# Editing a minibinder against acyl carrier protein

The target was acyl carrier protein: MNKDKAYWSEIIRTLVAKEMRVEPQTLDPQKKFTSYGLDSIVALSVSGDLEDLTQLELEPTLLWDYPTINALAEYIVSQLEQGVAS

The starting binder was: PFDPAEIRRELEAMSDDELEELFRKLERRERRHQERLARTGDGRRARRLRAYIRLLMEILFIIFMILRRQRARGGNQ

The predicted pose of the binder on its target:
């Protein structure tokens, strides 16, 4: 299993689509989450889902800090490359 | 981005089923972060964990109050 940007971009797209109750293909990985009407509970849910999947310590503000699917995927890859958080 | 009034409005708009699912998810997450805090010394990481736990506990409390109110609608209107 490759854990590169493309892998995480698809994971993030799926998680956001699930929480927003939309089809994943309607989400443009270069558009800001706020352009889809991001609310605080969706953002908290997705950041927590990513924390569960990666075992990283992720801030609850994650989707505002990295506000597109691509930016968030890049951040996740970079955090995993920095090694084990402890 | 976590304005308490906005969060309350968002939670009030959710169905009971959605709230119950969210409650279980956040409860598990709160427990995980408590375990992380227990293994963390004092410092910036511990302060971040405490702040996150506080946020989770606030949201869990609001969900609990909404669900309790809705269960009581038939008897306590």
């Amino acid at each position: 299993m490759n854990k590169d940007k493309a892998y995480w971009s698809e994971i993030i797209r799926t998680l956001v689509a699930k929480e927003m109750r939309v089809e994943p293909q309607t989400l443009d990985p270069q558009k800001k989450f706020t352009s889809y009407g991001l609310d605080s509970i969706v953002a908290l849910s997705v950041s927590g889902d990513l924390e569960d999947l990666t075992q990283l310590e992720l801030e609850p503000t994650l989707l505002w800090d990295y506000p597109t699917i691509n930016a968030l995927a890049e951040y996740i890859v970079s955090q995993l490359e920095q090694g084990v958080a402890s | 981005p976590f304005d308490p009034a906005e969060i309350r409005r968002e939670l009030e708009a959710m169905s009971d089923d959605e709230l119950e699912e969210l409650f279980r998810k956040l409860e598990r997450r709160e427990r995980r972060h408590q375990e992380r805090l227990a293994r963390t010394g004092d410092g910036r990481r511990a302060r971040r964990l405490r702040a996150y736990i506080r946020l989770l506990m606030e949201i869990l409390f609001i969900i609990f109050m909404i669900l309790r109110r809705q269960r009581a609608r038939g008897g306590n209107q």

All structures were computed, and every binding change reflects a model's assessment of the interface rather than a measurement.

## P1->F

Predicted binding after P1->F was weaker. Proline, at the binder's N-terminus, had rested against target W64 and made a backbone hydrogen bond to target S40. Phenylalanine only grazed them, suggesting that fit mattered more than bulk. The starting design remained the current lead.

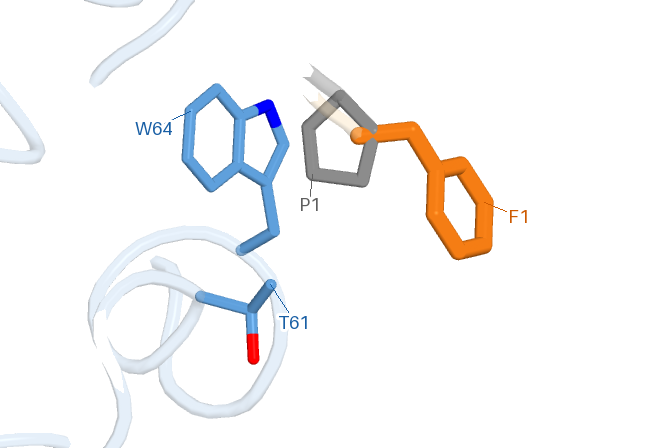
P1->F beside target T61 and W64, with the old side chain gray, the new one orange and target residues blue. In every panel, a dashed line is a polar contact in that particular model; the discussion ignores those that don't recur across predictions.

## E10->W

As a binder, the E10->W mutant was predicted to be inferior to the current lead. Although close to the like-charged target D39, this helix 1 glutamate had hydrogen-bonded to the backbone of target S40 and I41. Tryptophan kept only the D39 contact, so those bonds probably outweighed the repulsion.

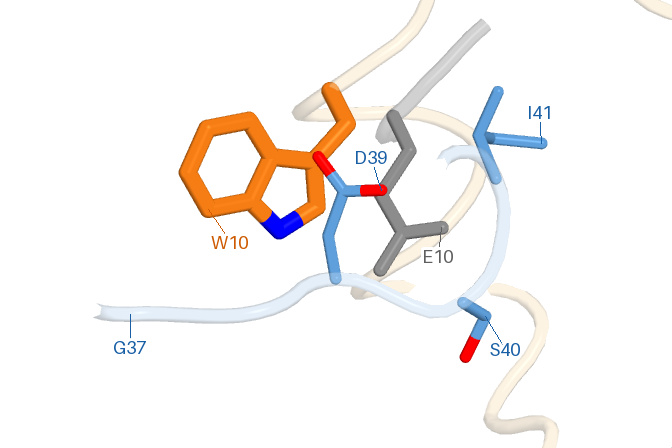
E10->W with target D39, S40 and I41.

## P1->F + F2->Q

Let's talk about P1->F + F2->Q, which hurt predicted binding badly. Binder F2 had nestled among target S40, L44, P60, T61 and W64, a largely nonpolar patch that glutamine would likely suit poorly. Neither new residue could be placed reliably, leaving that explanation tentative.

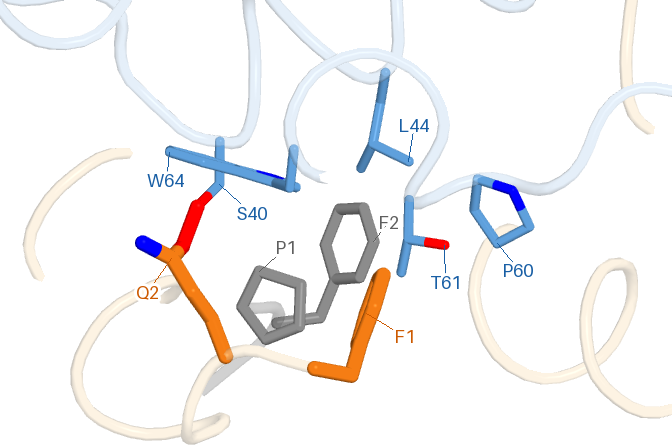
P1->F + F2->Q with target S40, L44, P60, T61 and W64.

## R36->M

Consider R36->M, which left modelled binding about the same. In helix 2, arginine had formed a salt bridge with target E51 and touched target E57. Methionine made no lasting contact, though binder R32 gained a possibly compensating hydrogen bond to the E51 backbone. The edit was not kept.

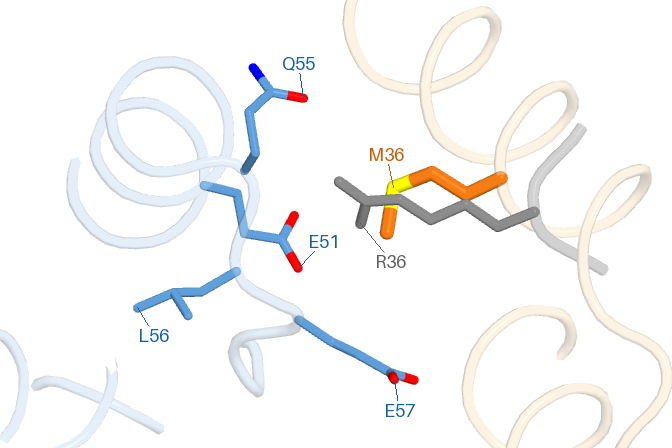
R36->M near target E51 and E57.

## L22->Q + K25->H

Computed binding after L22->Q + K25->H was weaker. In helix 2, glutamine loosened leucine's contact with target I41, while histidine lost lysine's salt bridges to target E19 and D49. Either loss could have been responsible, despite binder M14 gaining contact with I41.

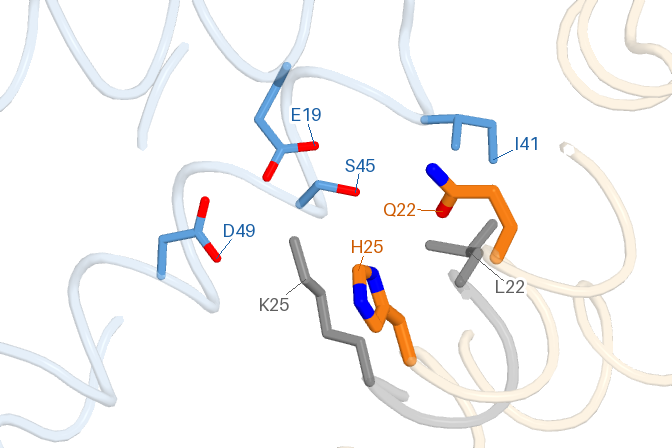
L22->Q + K25->H with target E19, I41, S45 and D49.

## R29->Y

For binding the target, R29->Y was predicted to make the design superior to the current lead. This helix 2 arginine had lain against target G48 and hydrogen-bonded to the backbone of target L44. Tyrosine still covered G48, but bonded to target D49 and the backbone of target S45 and D49.

Glycine leaves a helix surface exposed, which plausibly suited a flat ring. Although binder F2 lost contact with L44, this mutant became the current lead.

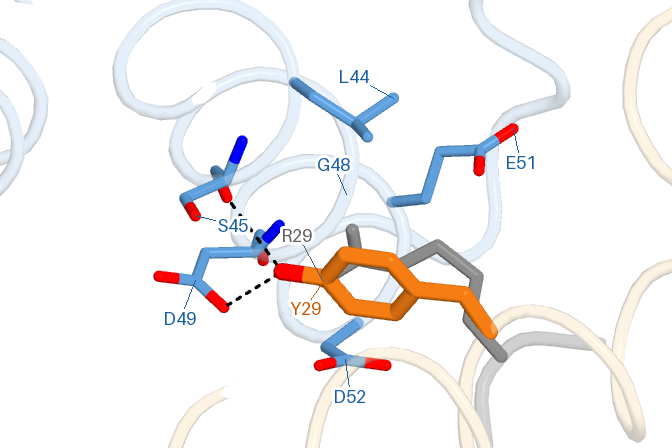
R29->Y with target L44, S45, G48 and D49.

## Y52->R

Let's turn to Y52->R, which hurt predicted binding. From helix 3, tyrosine had covered target L44 and P60. Arginine kept P60 but traded L44 for target E59, and binder H33 lost its hydrogen bond to target E51. Reduced hydrophobic contact was a likely cost.

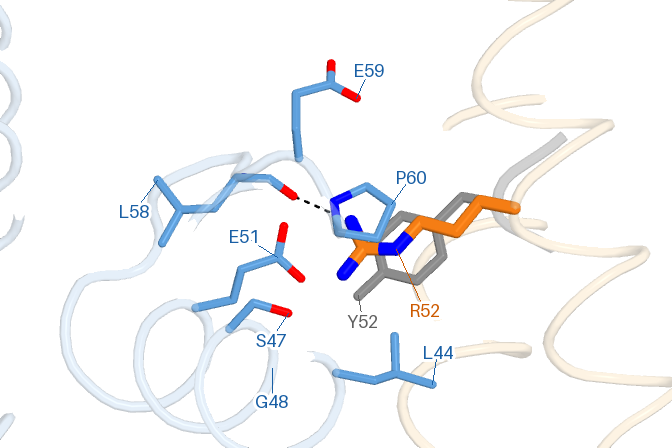
Y52->R with target L44, E59 and P60.

## E18->Q + Y52->R

Consider E18->Q + Y52->R, which worsened modelled binding. Glutamine in helix 2 gave up glutamate's salt bridge to target R21. Binder R52 formed salt bridges with target E57 and E59 but again abandoned target L44, and the new charge pairs apparently could not cover the losses.

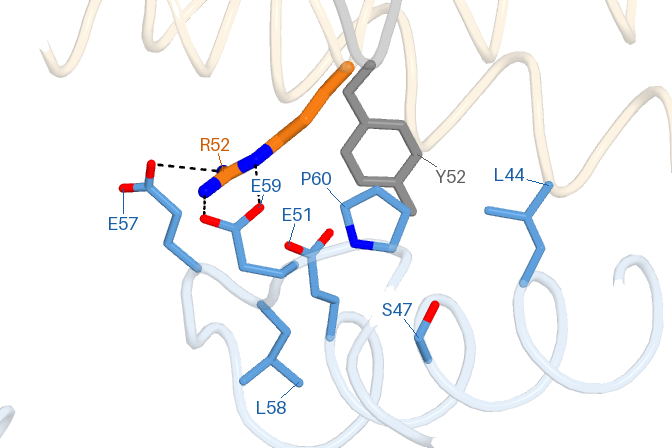
Y52->R with target L44, E57, E59 and P60.

## R36->W + Y52->R

Predicted binding after R36->W + Y52->R was weaker. Tryptophan lay against target E51 and E57, without arginine's salt bridge or its hydrogen bond to the backbone of target L56. Binder R52 paired with target E51, E57 and E59, yet once more left target L44.

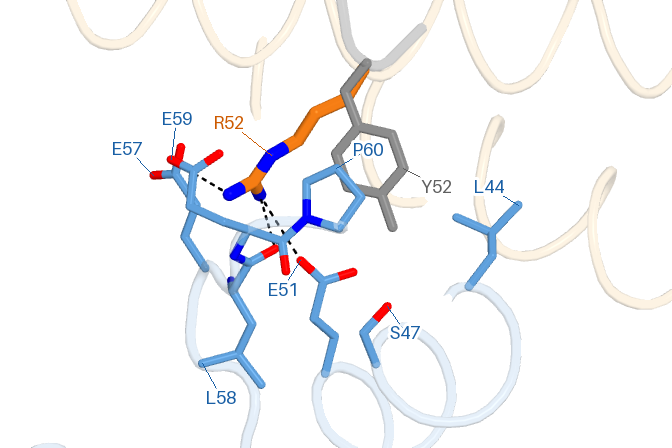
Y52->R among target L44, E51, E57 and E59.

## E27->R

In computed binding, E27->R put the mutant on par with the current lead. Neither side chain at this helix 2 position engaged the target steadily, which probably explains why reversing the charge mattered little. The edit was dropped.

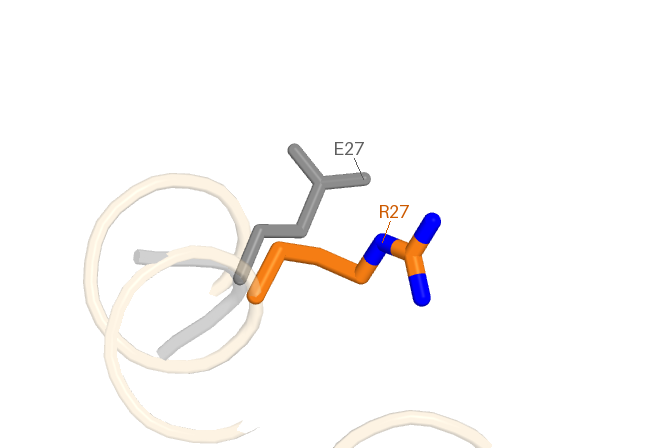
E27->R, with no target residue close enough to draw.

## E18->Q + R36->W

Let's talk about E18->Q + R36->W, which left predicted binding essentially unchanged. Glutamine still touched target R21, and tryptophan touched target E51 and E57. The salt bridges they replaced therefore looked dispensable here, but neither edit was adopted.

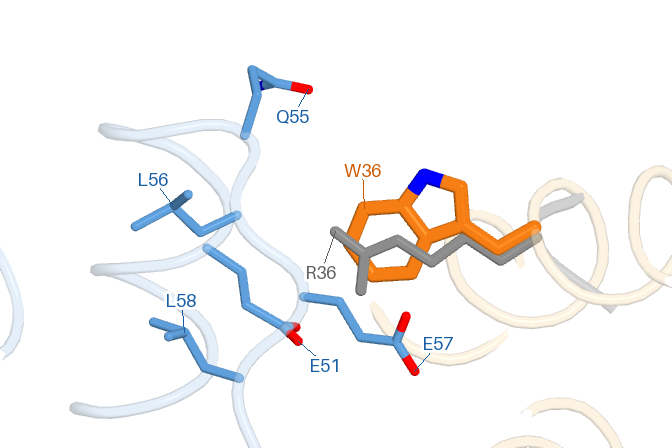
R36->W with target E51, L56 and E57.

## L22->V + I59->M

Consider L22->V + I59->M, which worsened computed binding. Both original residues had contacted target I41. The shorter valine still did, while methionine in helix 3 shifted to target L44, which binder L56 stopped touching. These conservative edits may have disturbed a close hydrophobic fit, though their effects were not separated.

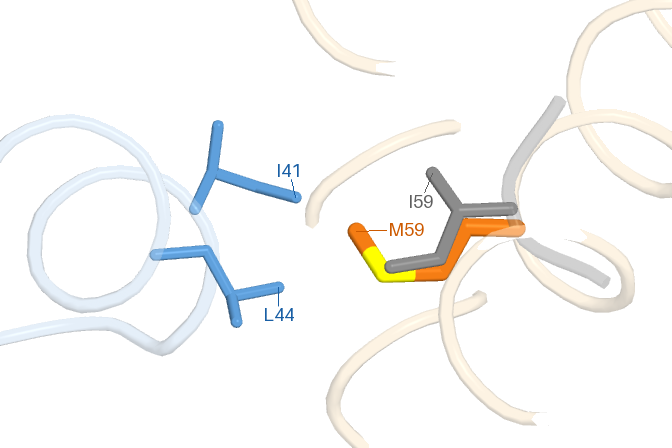
I59->M with target I41 and L44.

## R36->W

Modelled binding after R36->W alone was about the same. Tryptophan leaned on target E51, L56 and E57 without arginine's polar bonds, again suggesting a tolerant position. The current lead kept its arginine.

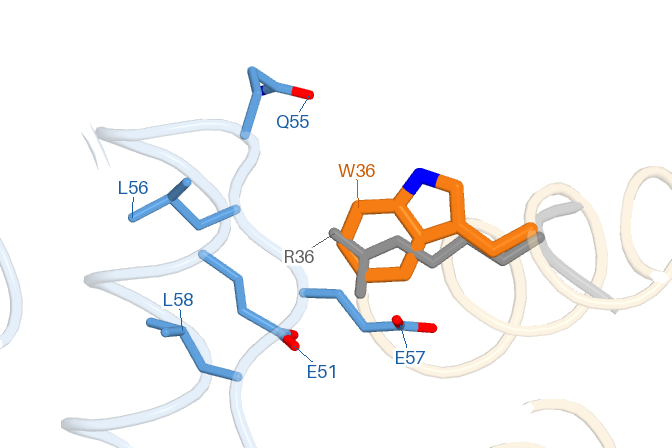
R36->W beside target E51, Q55, L56 and E57.

## R36->K

R36->K was predicted to leave the binder on par with the current lead. Lysine preserved the charge but only brushed target E51, L56 and E57, so arginine's firmer contacts seemed to add little. This edit was also set aside.

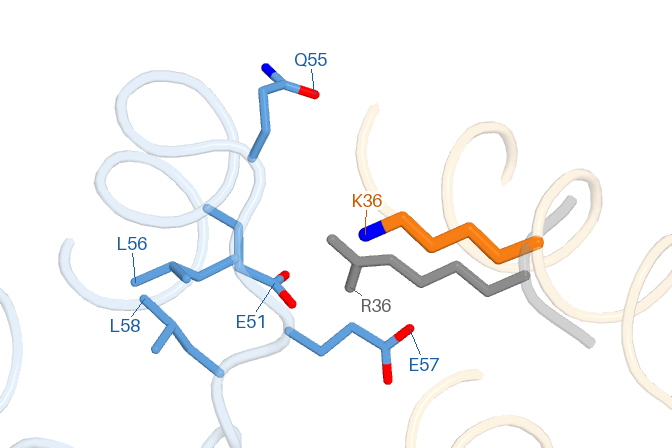
R36->K near target E51, L56 and E57.

## Y29->H + L56->F

Let's look at Y29->H + L56->F, which hurt predicted binding. Histidine stayed over target G48 but lacked tyrosine's hydrogen bonds. In helix 3, phenylalanine kept leucine's contact with target L44 and added target P60, while binder Y52 lost L44. Either the smaller ring at 29 or crowding from 56 could explain the decline.

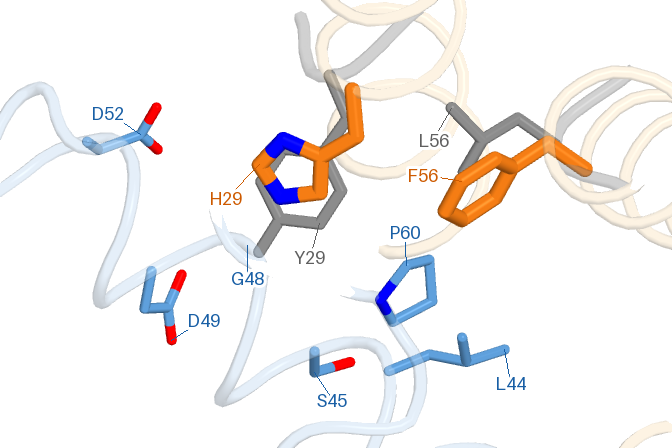
Y29->H + L56->F with target L44, G48, D49 and P60.

## H33->F + I59->Y

Consider H33->F + I59->Y, which greatly worsened modelled binding. In helix 2, phenylalanine exchanged histidine's hydrogen bond to target E51 for contact with target P60. Tyrosine lost isoleucine's hold on target I41 and scarcely reached target L44. Binder E10 also lost its bond to the I41 backbone, hinting that the added bulk unsettled the wider interface.

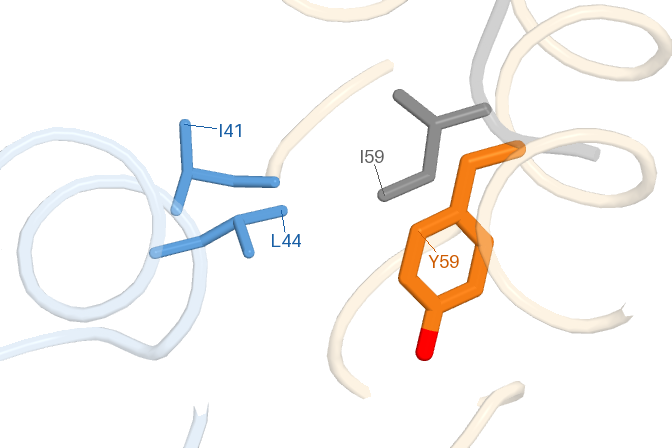
I59->Y with target I41 and L44.

## Y29->F + H33->Q

Predicted binding after Y29->F + H33->Q was stronger. Phenylalanine lay across target S45 and G48 without tyrosine's hydrogen bonds, glutamine preserved histidine's bond to target E51, and binder F2 regained target L44.

The hydroxyl at 29 thus appeared unnecessary, although neither edit could be credited alone. Both were carried forward in the new current lead.

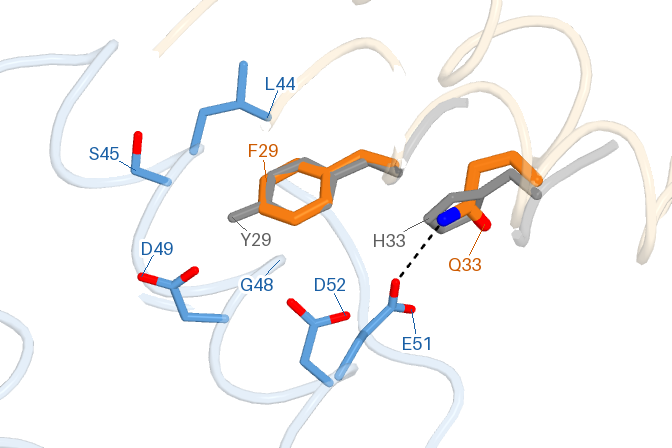
Y29->F + H33->Q with target S45, G48, D49 and E51.

## Y52->R with F29 and Q33 in place

Y52->R was again predicted to make the binder inferior to the current lead. Arginine formed salt bridges with target E51 and E59 and kept target P60, but lost tyrosine's contact with target L44. That recurring loss suggested that this position needed nonpolar coverage more than complementary charge.

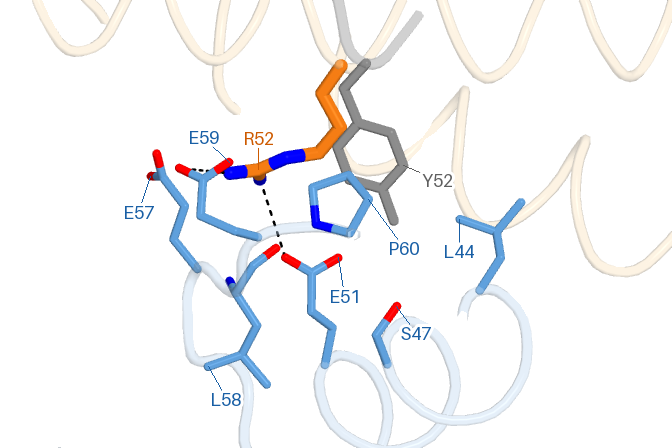
Y52->R with target L44, E51, E59 and P60.

## R36->W + Y52->R with F29 and Q33 in place

Let's revisit R36->W + Y52->R, which this time hurt predicted binding severely. Tryptophan replaced polar bonds with surface contact around target E51 and L56. Binder R52 left target L44 to pair with target E57 and E59, and binder I59 lost target I41. The drop exceeded that of Y52->R alone, so the tolerance at 36 may depend on the surrounding interface.

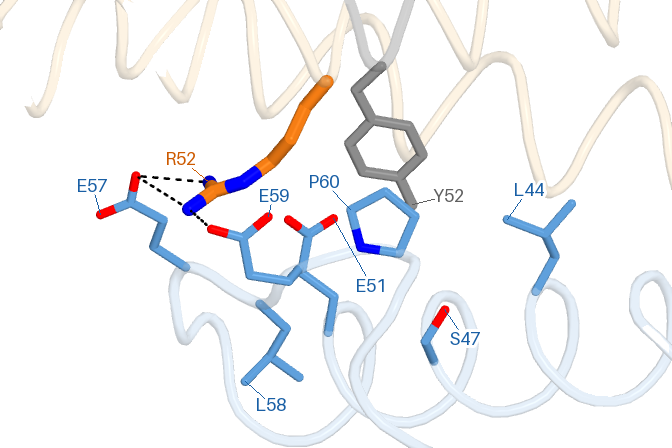
Y52->R beside target L44, E57, E59 and P60.

## What the target wants from a binder

The best design carried R29->F + H33->Q relative to the start and was predicted to bind far better, with a confidently modelled interface: PFDPAEIRRELEAMSDDELEELFRKLERFERRQQERLARTGDGRRARRLRAYIRLLMEILFIIFMILRRQRARGGNQ

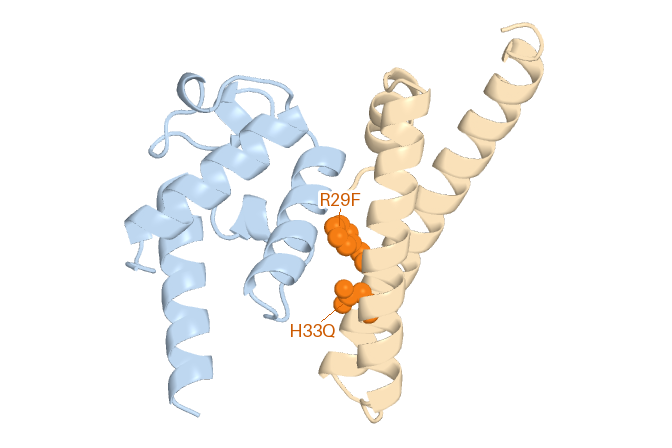
The final complex, with the target pale blue, the binder pale orange and side chains that differ from the start as orange spheres.

The predictions favor close nonpolar coverage of this acidic target. Binder L11, L22 and I59 gathered around target I41, binder F2, L26, Y52 and L56 covered target L44, and binder P1 and F2 met target W64. At binder position 29, they favor a phenylalanine or tyrosine ring over target G48.

Around that core, they favor well-placed polar groups: binder E10 bonding to the backbone of target S40 and I41, glutamine or histidine at 33 for target E51, and probably binder K25 for target E19 and D49. Binder positions 18, 27 and 36 were generally more forgiving.

They argue against bulky aromatics at 1 and 10, glutamine at 2 and, from paired edits only, reshaping 22, 56 or 59. Most consistently, they disfavor trading the ring of binder Y52 for arginine, even when it finds new salt bridges.